Binding a mixed charged and aromatic surface on an FAD-binding oxidoreductase

The site on this gammaproteobacterial FAD-binding oxidoreductase posed a problem of mixed chemistry. Basic side chains, small hydroxyl groups and an aromatic loop shared one surface, and a 63-residue minibinder had to compensate each for the water it displaced. All structures and effects on binding described here were computed, not measured.

Target sequence: MIRGLVSLLWIIAFSSNAQQAKLAPFTTDGCSLFPDGTLASSEQWLHCCVQHDFDYWQGGTAKQRQRSDRELLLCVAKAGHPHIASLMLTGVRVGGHPYWYTPFRWGYGWPYPKAYAELTPAEMQLVEQRVLEIPAELLKLLEME

Starting binder sequence: MSDFERFLEQMRRDAEALLDIAERELEKVKDDPERAREVARNILLAARDLYDQQQDEFEELLR

Folding the sequences together gives this model.
Amino acid sequence: MIRGLVSLLWIIAFSSNAQQAKLAPFTTDGCSLFPDGTLASSEQWLHCCVQHDFDYWQGGTAKQRQRSDRELLLCVAKAGHPHIASLMLTGVRVGGHPYWYTPFRWGYGWPYPKAYAELTPAEMQLVEQRVLEIPAELLKLLEME
Amino acid sequence: MSDFERFLEQMRRDAEALLDIAERELEKVKDDPERAREVARNILLAARDLYDQQQDEFEELLR
Repeated sequence: MIRGLVSLLWIIAFSSNAQQAKLAPFTTDGCSLFPDGTLASSEQWLHCCVQHDFDYWQGGTAKQRQRSDRELLLCVAKAGHPHIASLMLTGVRVGGHPYWYTPFRWGYGWPYPKAYAELTPAEMQLVEQRVLEIPAELLKLLEME
Repeated sequence: MSDFERFLEQMRRDAEALLDIAERELEKVKDDPERAREVARNILLAARDLYDQQQDEFEELLR
């Protein structure tokens, strides 16, 4: 009887000790998730990768990830490099799944694991707070078309 | 190369990449049954995500 009550308290304690998710500062390695490391970054498409990393850092729904991956493809192809864009799409589409424990997974700004979900208003506030910390030179890459 | 041939080439590359990741992840947990169960589930979830993306792309091709 007493051992059963202790076991229940253990389960409750685990639930009570769950930390509210904390968002790490935004970081980016550019295009580091690609199979050919020799094409990891170029001035021509660096902004495409930085914008994609910003989406991945904050996470969200599966449809938002699909849109972000398509936008990467289109951005790099628009820079005149459709073959590179195709390789990048494979890398992020396959390697960016939120349950791969990597620094480049969908939702990588949050503690692992971060499931597909619409960000809550509280989570959006944390994103907005971290955006205020982004250096001006990086913000310019995020704003490029 | 036609748009359909390009789609098939992309699909083939994606499938090969997923298999490669799955093999590496399974090797990491071959001696840990609890983690192996989690990795197997994550592989199946990743495969479903890939299928959904490929289906959306295929539907766009047919337009």

In the starting model, the binder's first helix ran past target Ser86, Thr90 and Val94 to Trp100. Its second ran from the target loop bearing His97 and Tyr99 toward the basic residues Arg93, Lys63 and Arg70. Below, residues numbered up to 60 belong to the binder, and higher numbers to the target.

1. The edits A17G and E57D were predicted to be neutral. Glycine in the first helix gave up most of alanine's packing on target Val94, while the shorter acid in the second kept the salt bridge to Arg93. Binder Asn42 and Gln53 lost hydrogen bonds without evident net cost. The starting design remained the parent.

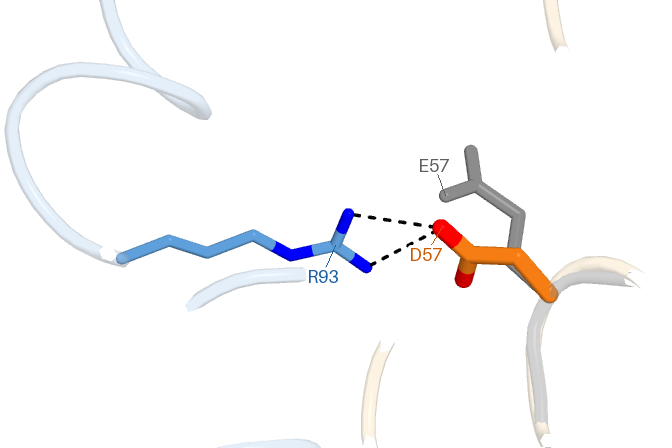
E57D beside target Arg93, with the old side chain gray, the new one orange and the target blue. In every panel, a dashed line is a polar contact in that particular model; the text counts only contacts that most of the models share.

2. Together, D14E, Q53A and E57D were predicted to be beneficial, and this variant became the parent. Glu14 kept the salt bridge to target Arg93 and traded a hydrogen bond with Thr90 for packing. Ala53 still lay against Gln66 and Arg93 but could not hydrogen-bond to the latter. Asp57 now paired with Arg70 as well as Arg93. That double pairing may have helped, although E57D had also appeared in a neutral variant and no edit could be credited alone.

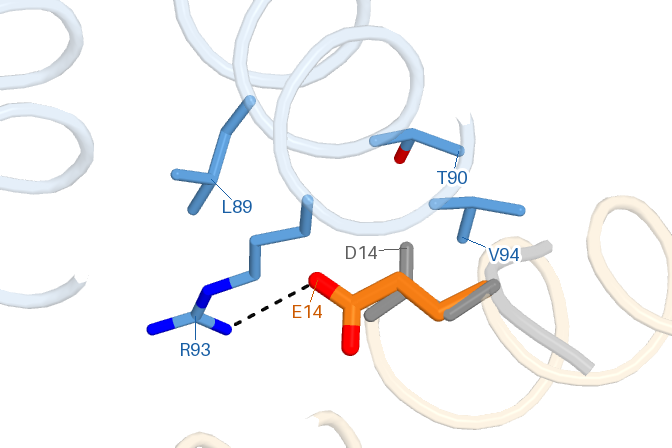
D14E among target Leu89, Thr90, Arg93 and Val94.

3. The prediction for Q10K with R13F was deleterious. In the parent's first helix, Gln10 hydrogen-bonded to target Ser86 and Thr90, and Arg13 to Ser86. Phenylalanine preserved only packing on Thr90, and lysine brought a positive charge close to Arg93. Lost hydrogen bonds and charge repulsion were both plausible causes.

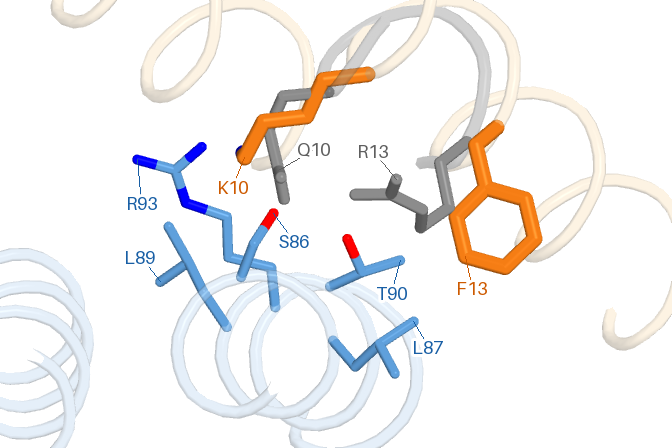
Q10K and R13F near target Ser86, Thr90 and Arg93.

4. D49S and L50I, in the second helix, had a neutral predicted effect and were not retained. Ser49 kept aspartate's hydrogen bond to target Tyr116 but lost its contacts with His97, while position 50 shifted its packing from Arg93 to Val94. An acid at 49 therefore seemed dispensable.

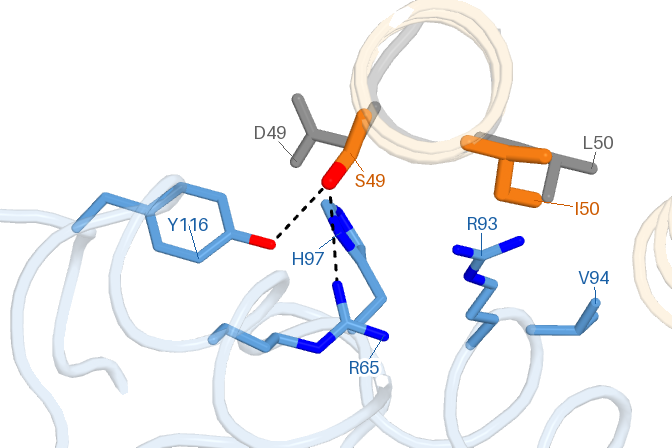
D49S and L50I with target Arg93, Val94, His97 and Tyr116.

5. Combining D56V with D57Y was predicted to be strongly deleterious. Position 56 only grazed target Gln66 before and after. Tyr57, however, surrendered the salt bridges to Arg70 and Arg93 for a marginal contact with Arg93. Removing negative charge beside these arginines probably cost more than a regained bridge from binder Glu60 to Arg70 could repay.

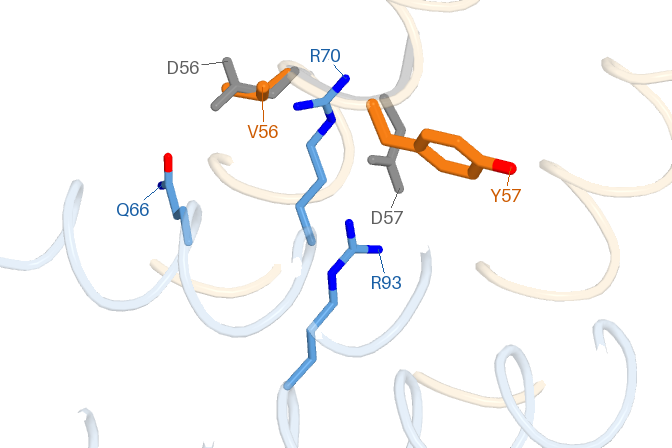
D57Y and D56V opposite target Gln66, Arg70 and Arg93.

6. D49W and A53Q were predicted to be beneficial, and both passed into the parent. Aspartate's hydrogen bonds to target His97 and Tyr116 gave way to tryptophan packing against Arg65, Gln66, Arg93 and Tyr116. A broad indole ring suits such neighbours, since it can lie against both aromatic and arginine side chains. The restored Gln53 hydrogen-bonded to Gln66, as did binder Asp56, and Asn42 gained a backbone hydrogen bond with His97. Packing and polar contacts may both have contributed.

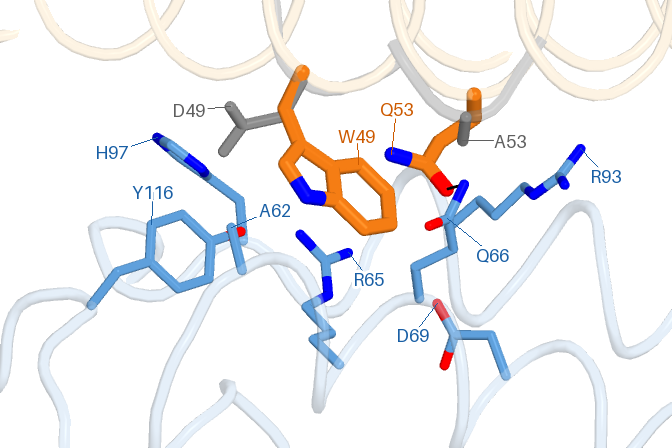
D49W and A53Q amid target Arg65, Gln66, Arg93, His97 and Tyr116.

7. For Q53W with D56L, the prediction was strongly deleterious, and the binder could not be placed reliably. Both parent residues had hydrogen-bonded to target Gln66, and Asp56 had also paired with Lys63. Bulky, largely nonpolar replacements presumably suited this polar patch poorly, though their contacts were unknown.

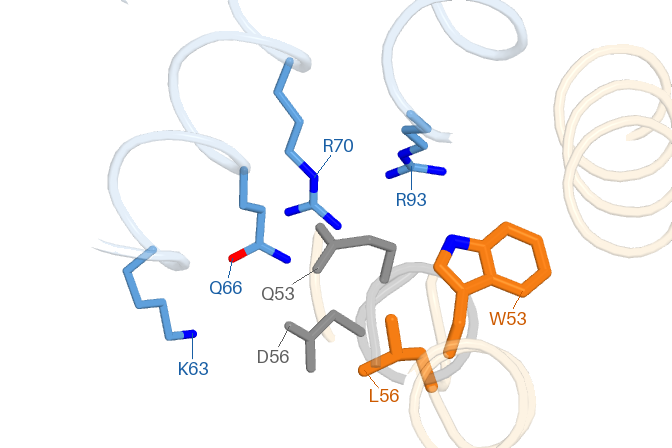
Q53W and D56L overlaid on the parent's pose near target Lys63, Gln66, Arg70 and Arg93.

8. The variant carrying E14G and D56R was predicted to be strongly deleterious and yielded no trustworthy complex. It removed the acids that had paired with target Arg93 and Lys63, respectively. Glycine might also have loosened the first helix, and arginine might have repelled Lys63, but these effects could not be separated.

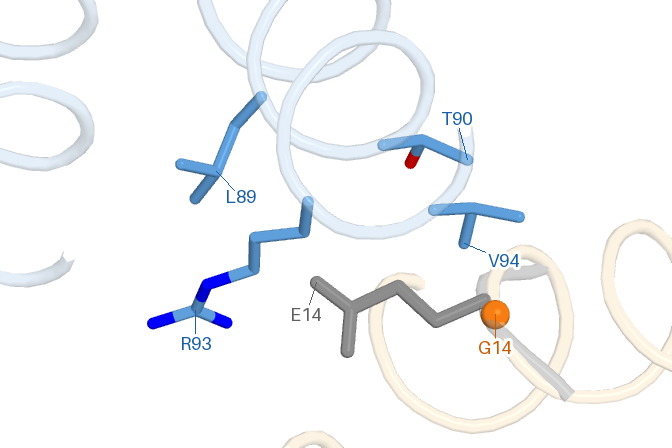
E14G overlaid on the parent's pose beside target Thr90, Arg93 and Val94.

9. Q10T and R13K were predicted to be strongly deleterious. Thr10 and Lys13 merely brushed target Thr90, losing the parent's hydrogen bonds to Ser86 and Thr90 and its packing on Leu87. Polarity and charge had been conserved, which suggested that reach and hydrogen-bond geometry mattered here.

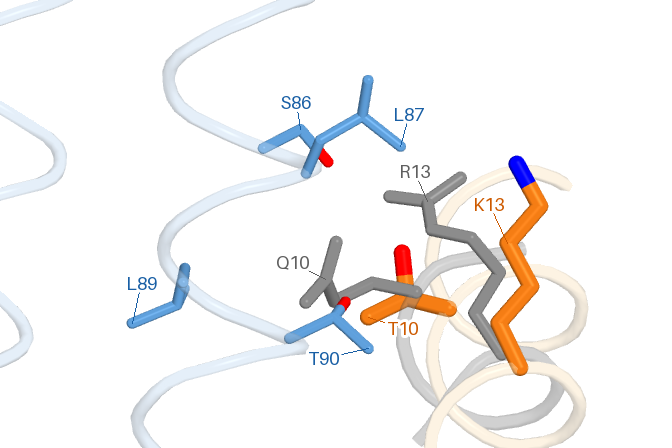
Q10T and R13K facing target Ser86, Leu87, Leu89 and Thr90.

10. I21L with E25L gave a beneficial prediction, and the pair was carried forward. Leu21 packed on target Val94 and Trp100 as isoleucine had, and Leu25 took glutamate's place against Trp100. Since the partners were unchanged, the contacts alone did not explain the gain. One reasonable inference was that leucine covered the indole without the cost of partly desolvating a carboxylate.

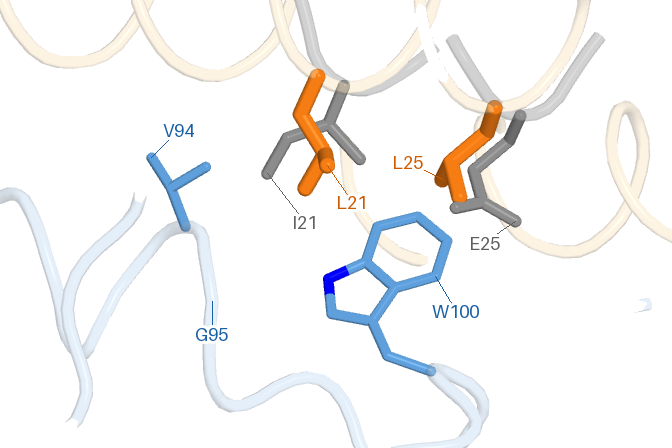
I21L and E25L beside target Val94, Gly95 and Trp100.

11. The pair R13L and A17L was predicted to be deleterious. Leu13 lost arginine's hydrogen bond to target Ser86 and most of its packing on Leu87 and Thr90. Leu17 reached only Val94, which alanine already touched. The losses at position 13 seemed the likelier cause.

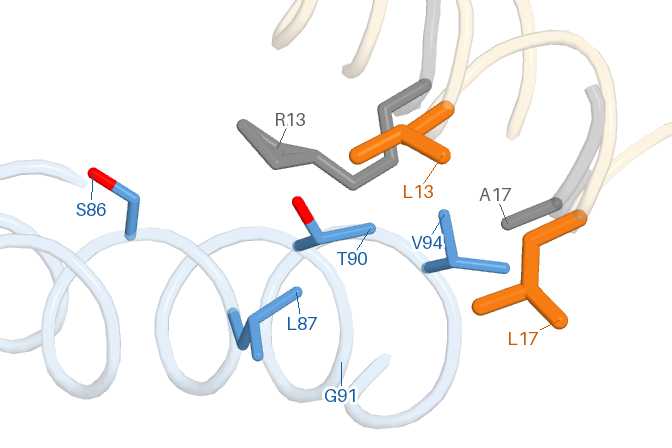
R13L and A17L along target Ser86, Leu87, Thr90 and Val94.

12. With E14A and L45R, the predicted effect was deleterious. Ala14 could not form the salt bridge to target Arg93 and scarcely reached Thr90, and binder Leu50 also lost contact with Arg93. Arg45 still packed on Tyr99 as leucine had, so the missing acid offered the more direct explanation.

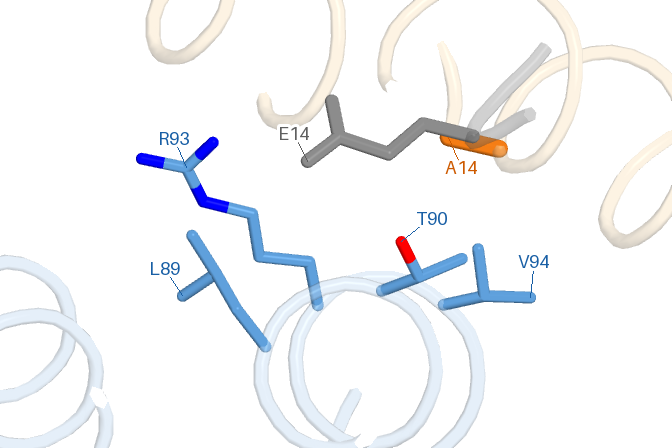
E14A near target Leu89, Thr90, Arg93 and Val94.

13. R13E and E38Q were predicted to be deleterious. Position 38 made no lasting target contact in either form. Glu13 only skimmed Ser86 and Thr90, where arginine had supplied a hydrogen bond and packing, again suggesting a need for the long guanidinium-tipped side chain.

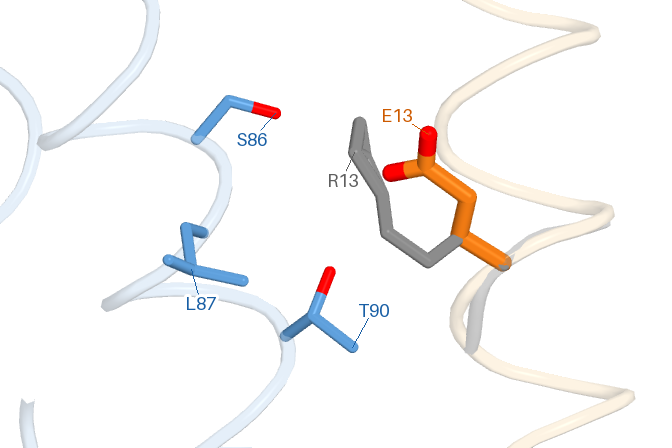
R13E opposite target Ser86, Leu87 and Thr90.

14. Introducing R35I and E60Q was predicted to be strongly deleterious and left the binding arrangement uncertain. Binder Arg35 had no steady target partner, whereas Glu60 had formed a salt bridge with Arg70, which an amide cannot do. That loss may have mattered, although an effect of Ile35 on the binder's own fold could not be excluded.

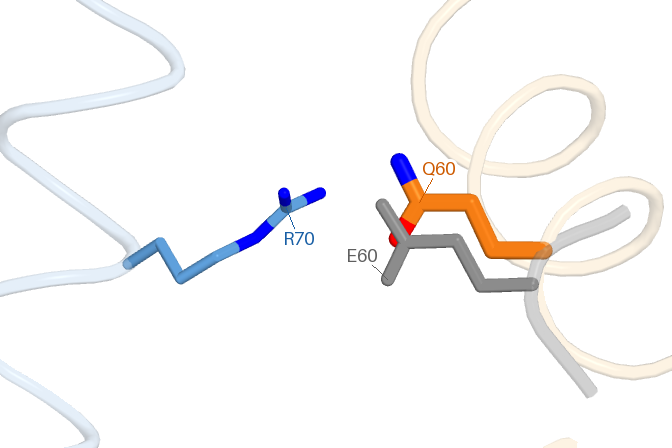
E60Q beside target Arg70.

15. The combination L21E, D56E and D57E was predicted to be strongly deleterious. Glu21 stayed against target Trp100 but lost Val94, placing a charge on a nonpolar surface. Glu56 preserved the contacts with Lys63 and Gln66, while Glu57 kept Arg93 but lost Arg70. The changes at 21 and 57 plausibly outweighed new contacts between binder Trp49 and target Ala62.

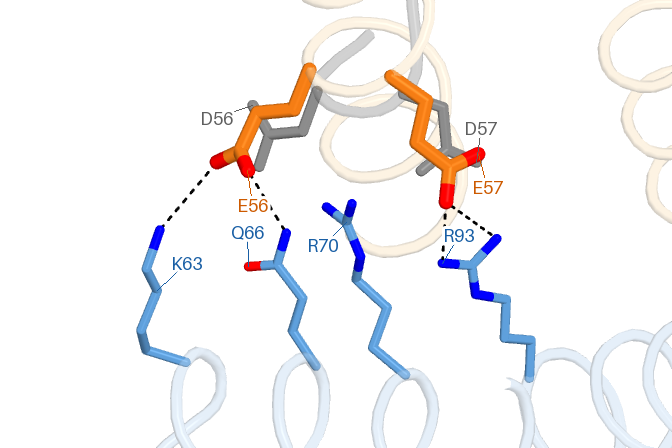
D56E and D57E with target Lys63, Gln66, Arg70 and Arg93.

16. R35F with N42K drew a strongly deleterious prediction, with no dependable model of the complex. Asn42 had rested on target Tyr99 and made a backbone hydrogen bond with His97. A longer, charged lysine may have fitted that loop badly, but the noncontacting Arg35 had again been replaced, leaving the cause unresolved.

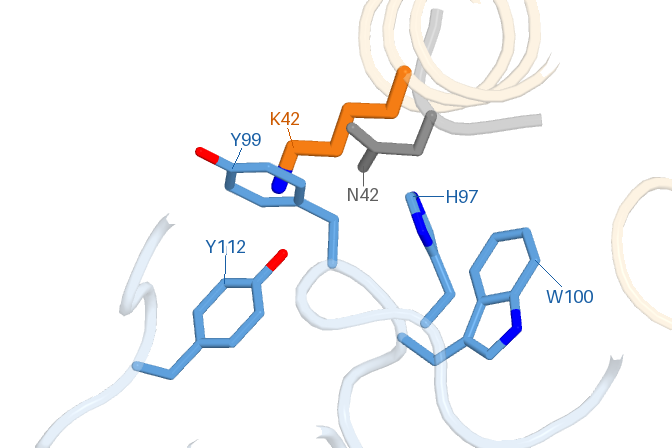
N42K overlaid on the parent's pose near target His97, Tyr99, Trp100 and Tyr112.

17. R13W and N42L were predicted to be strongly deleterious. Both new side chains packed on the target, Trp13 on Ser86 and Leu87, and Leu42 on Tyr99. Yet the hydrogen bonds from these positions to Ser86 and His97 were gone, and nonpolar contact apparently could not replace them.

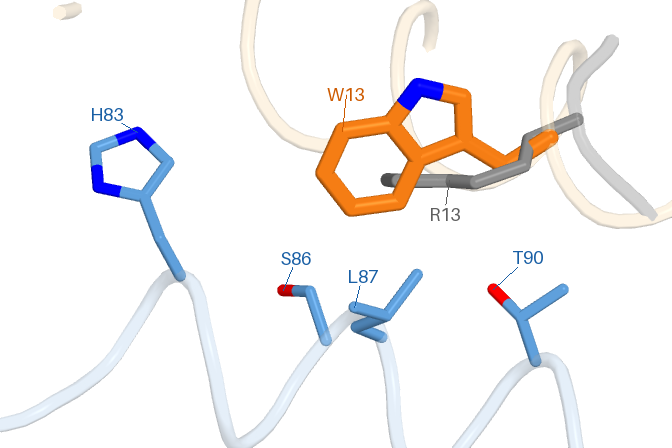
R13W among target His83, Ser86, Leu87 and Thr90.

18. For D57N with E60W, the predicted effect was strongly deleterious, and no bound position emerged with confidence. Asp57 had bridged target Arg70 and Arg93, and Glu60 had paired with Arg70. Neither replacement carried a charge, consistent with a need for acids opposite these arginines.

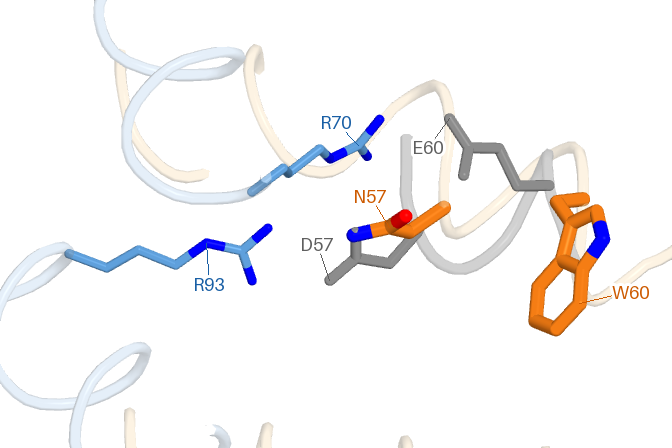
D57N and E60W overlaid on the parent's pose beside target Arg70 and Arg93.

19. R24Q and D57P were predicted to be strongly deleterious, leaving the binder's placement in doubt. Binder Arg24 had made no persistent target contact. Proline removed the carboxylate shared by Arg70 and Arg93 and, lacking a backbone amide hydrogen, may also have disrupted the second helix.

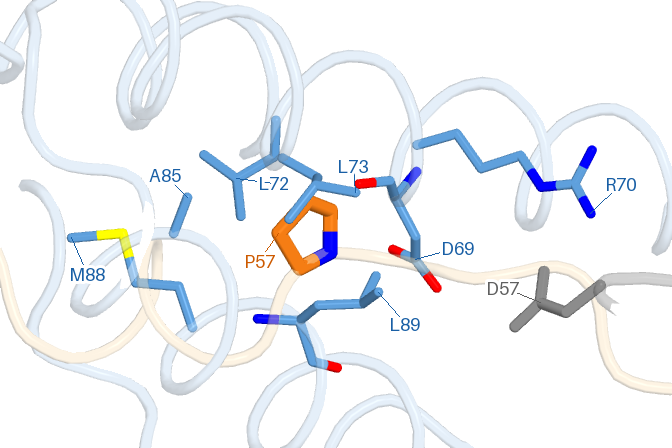
D57P overlaid on the parent's pose, with target Asp69, Arg70, Leu73 and Leu89 among the residues drawn.

The best design was variant 10, which differed from the start by D14E, I21L, E25L, D49W and E57D. Together these edits were predicted to be strongly beneficial, and the interface was modelled with confidence.

Final binder sequence: MSDFERFLEQMRREAEALLDLAERLLEKVKDDPERAREVARNILLAARWLYDQQQDDFEELLR

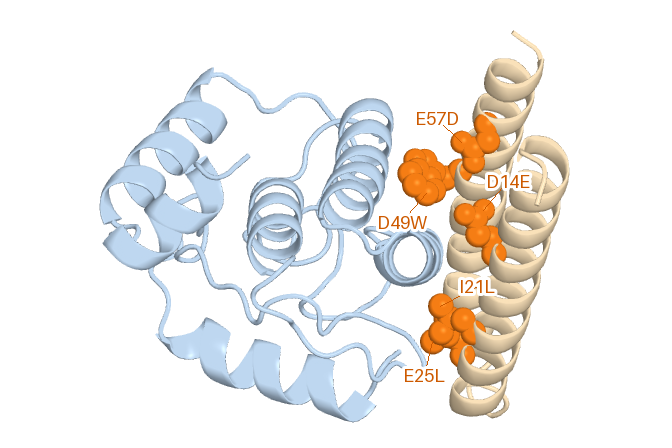
The final complex, with the target pale blue, the binder pale orange and side chains that differ from the start as orange spheres.

The predictions favored a binder that matched each part of the site in kind, although edits were always tested in groups. On the first helix, this meant long hydrogen-bonding side chains, Gln10 and Arg13, toward target Ser86 and Thr90, an acid at 14 for Arg93, and leucines at 21 and 25 over the patch formed by Val94 and Trp100. On the second, it meant Asn42 at the aromatic loop, the large ring of Trp49 among Arg65, Arg93 and Tyr116, and Gln53 beside Gln66, where alanine was also tolerated. Acids at 56, 57 and 60 answered Lys63, Arg70 and Arg93, with aspartate at 57 able to engage both arginines. The predictions disfavored variants that removed those acids, replaced Gln10, Arg13 or Asn42, or put a charge at 21 or tryptophan at 53.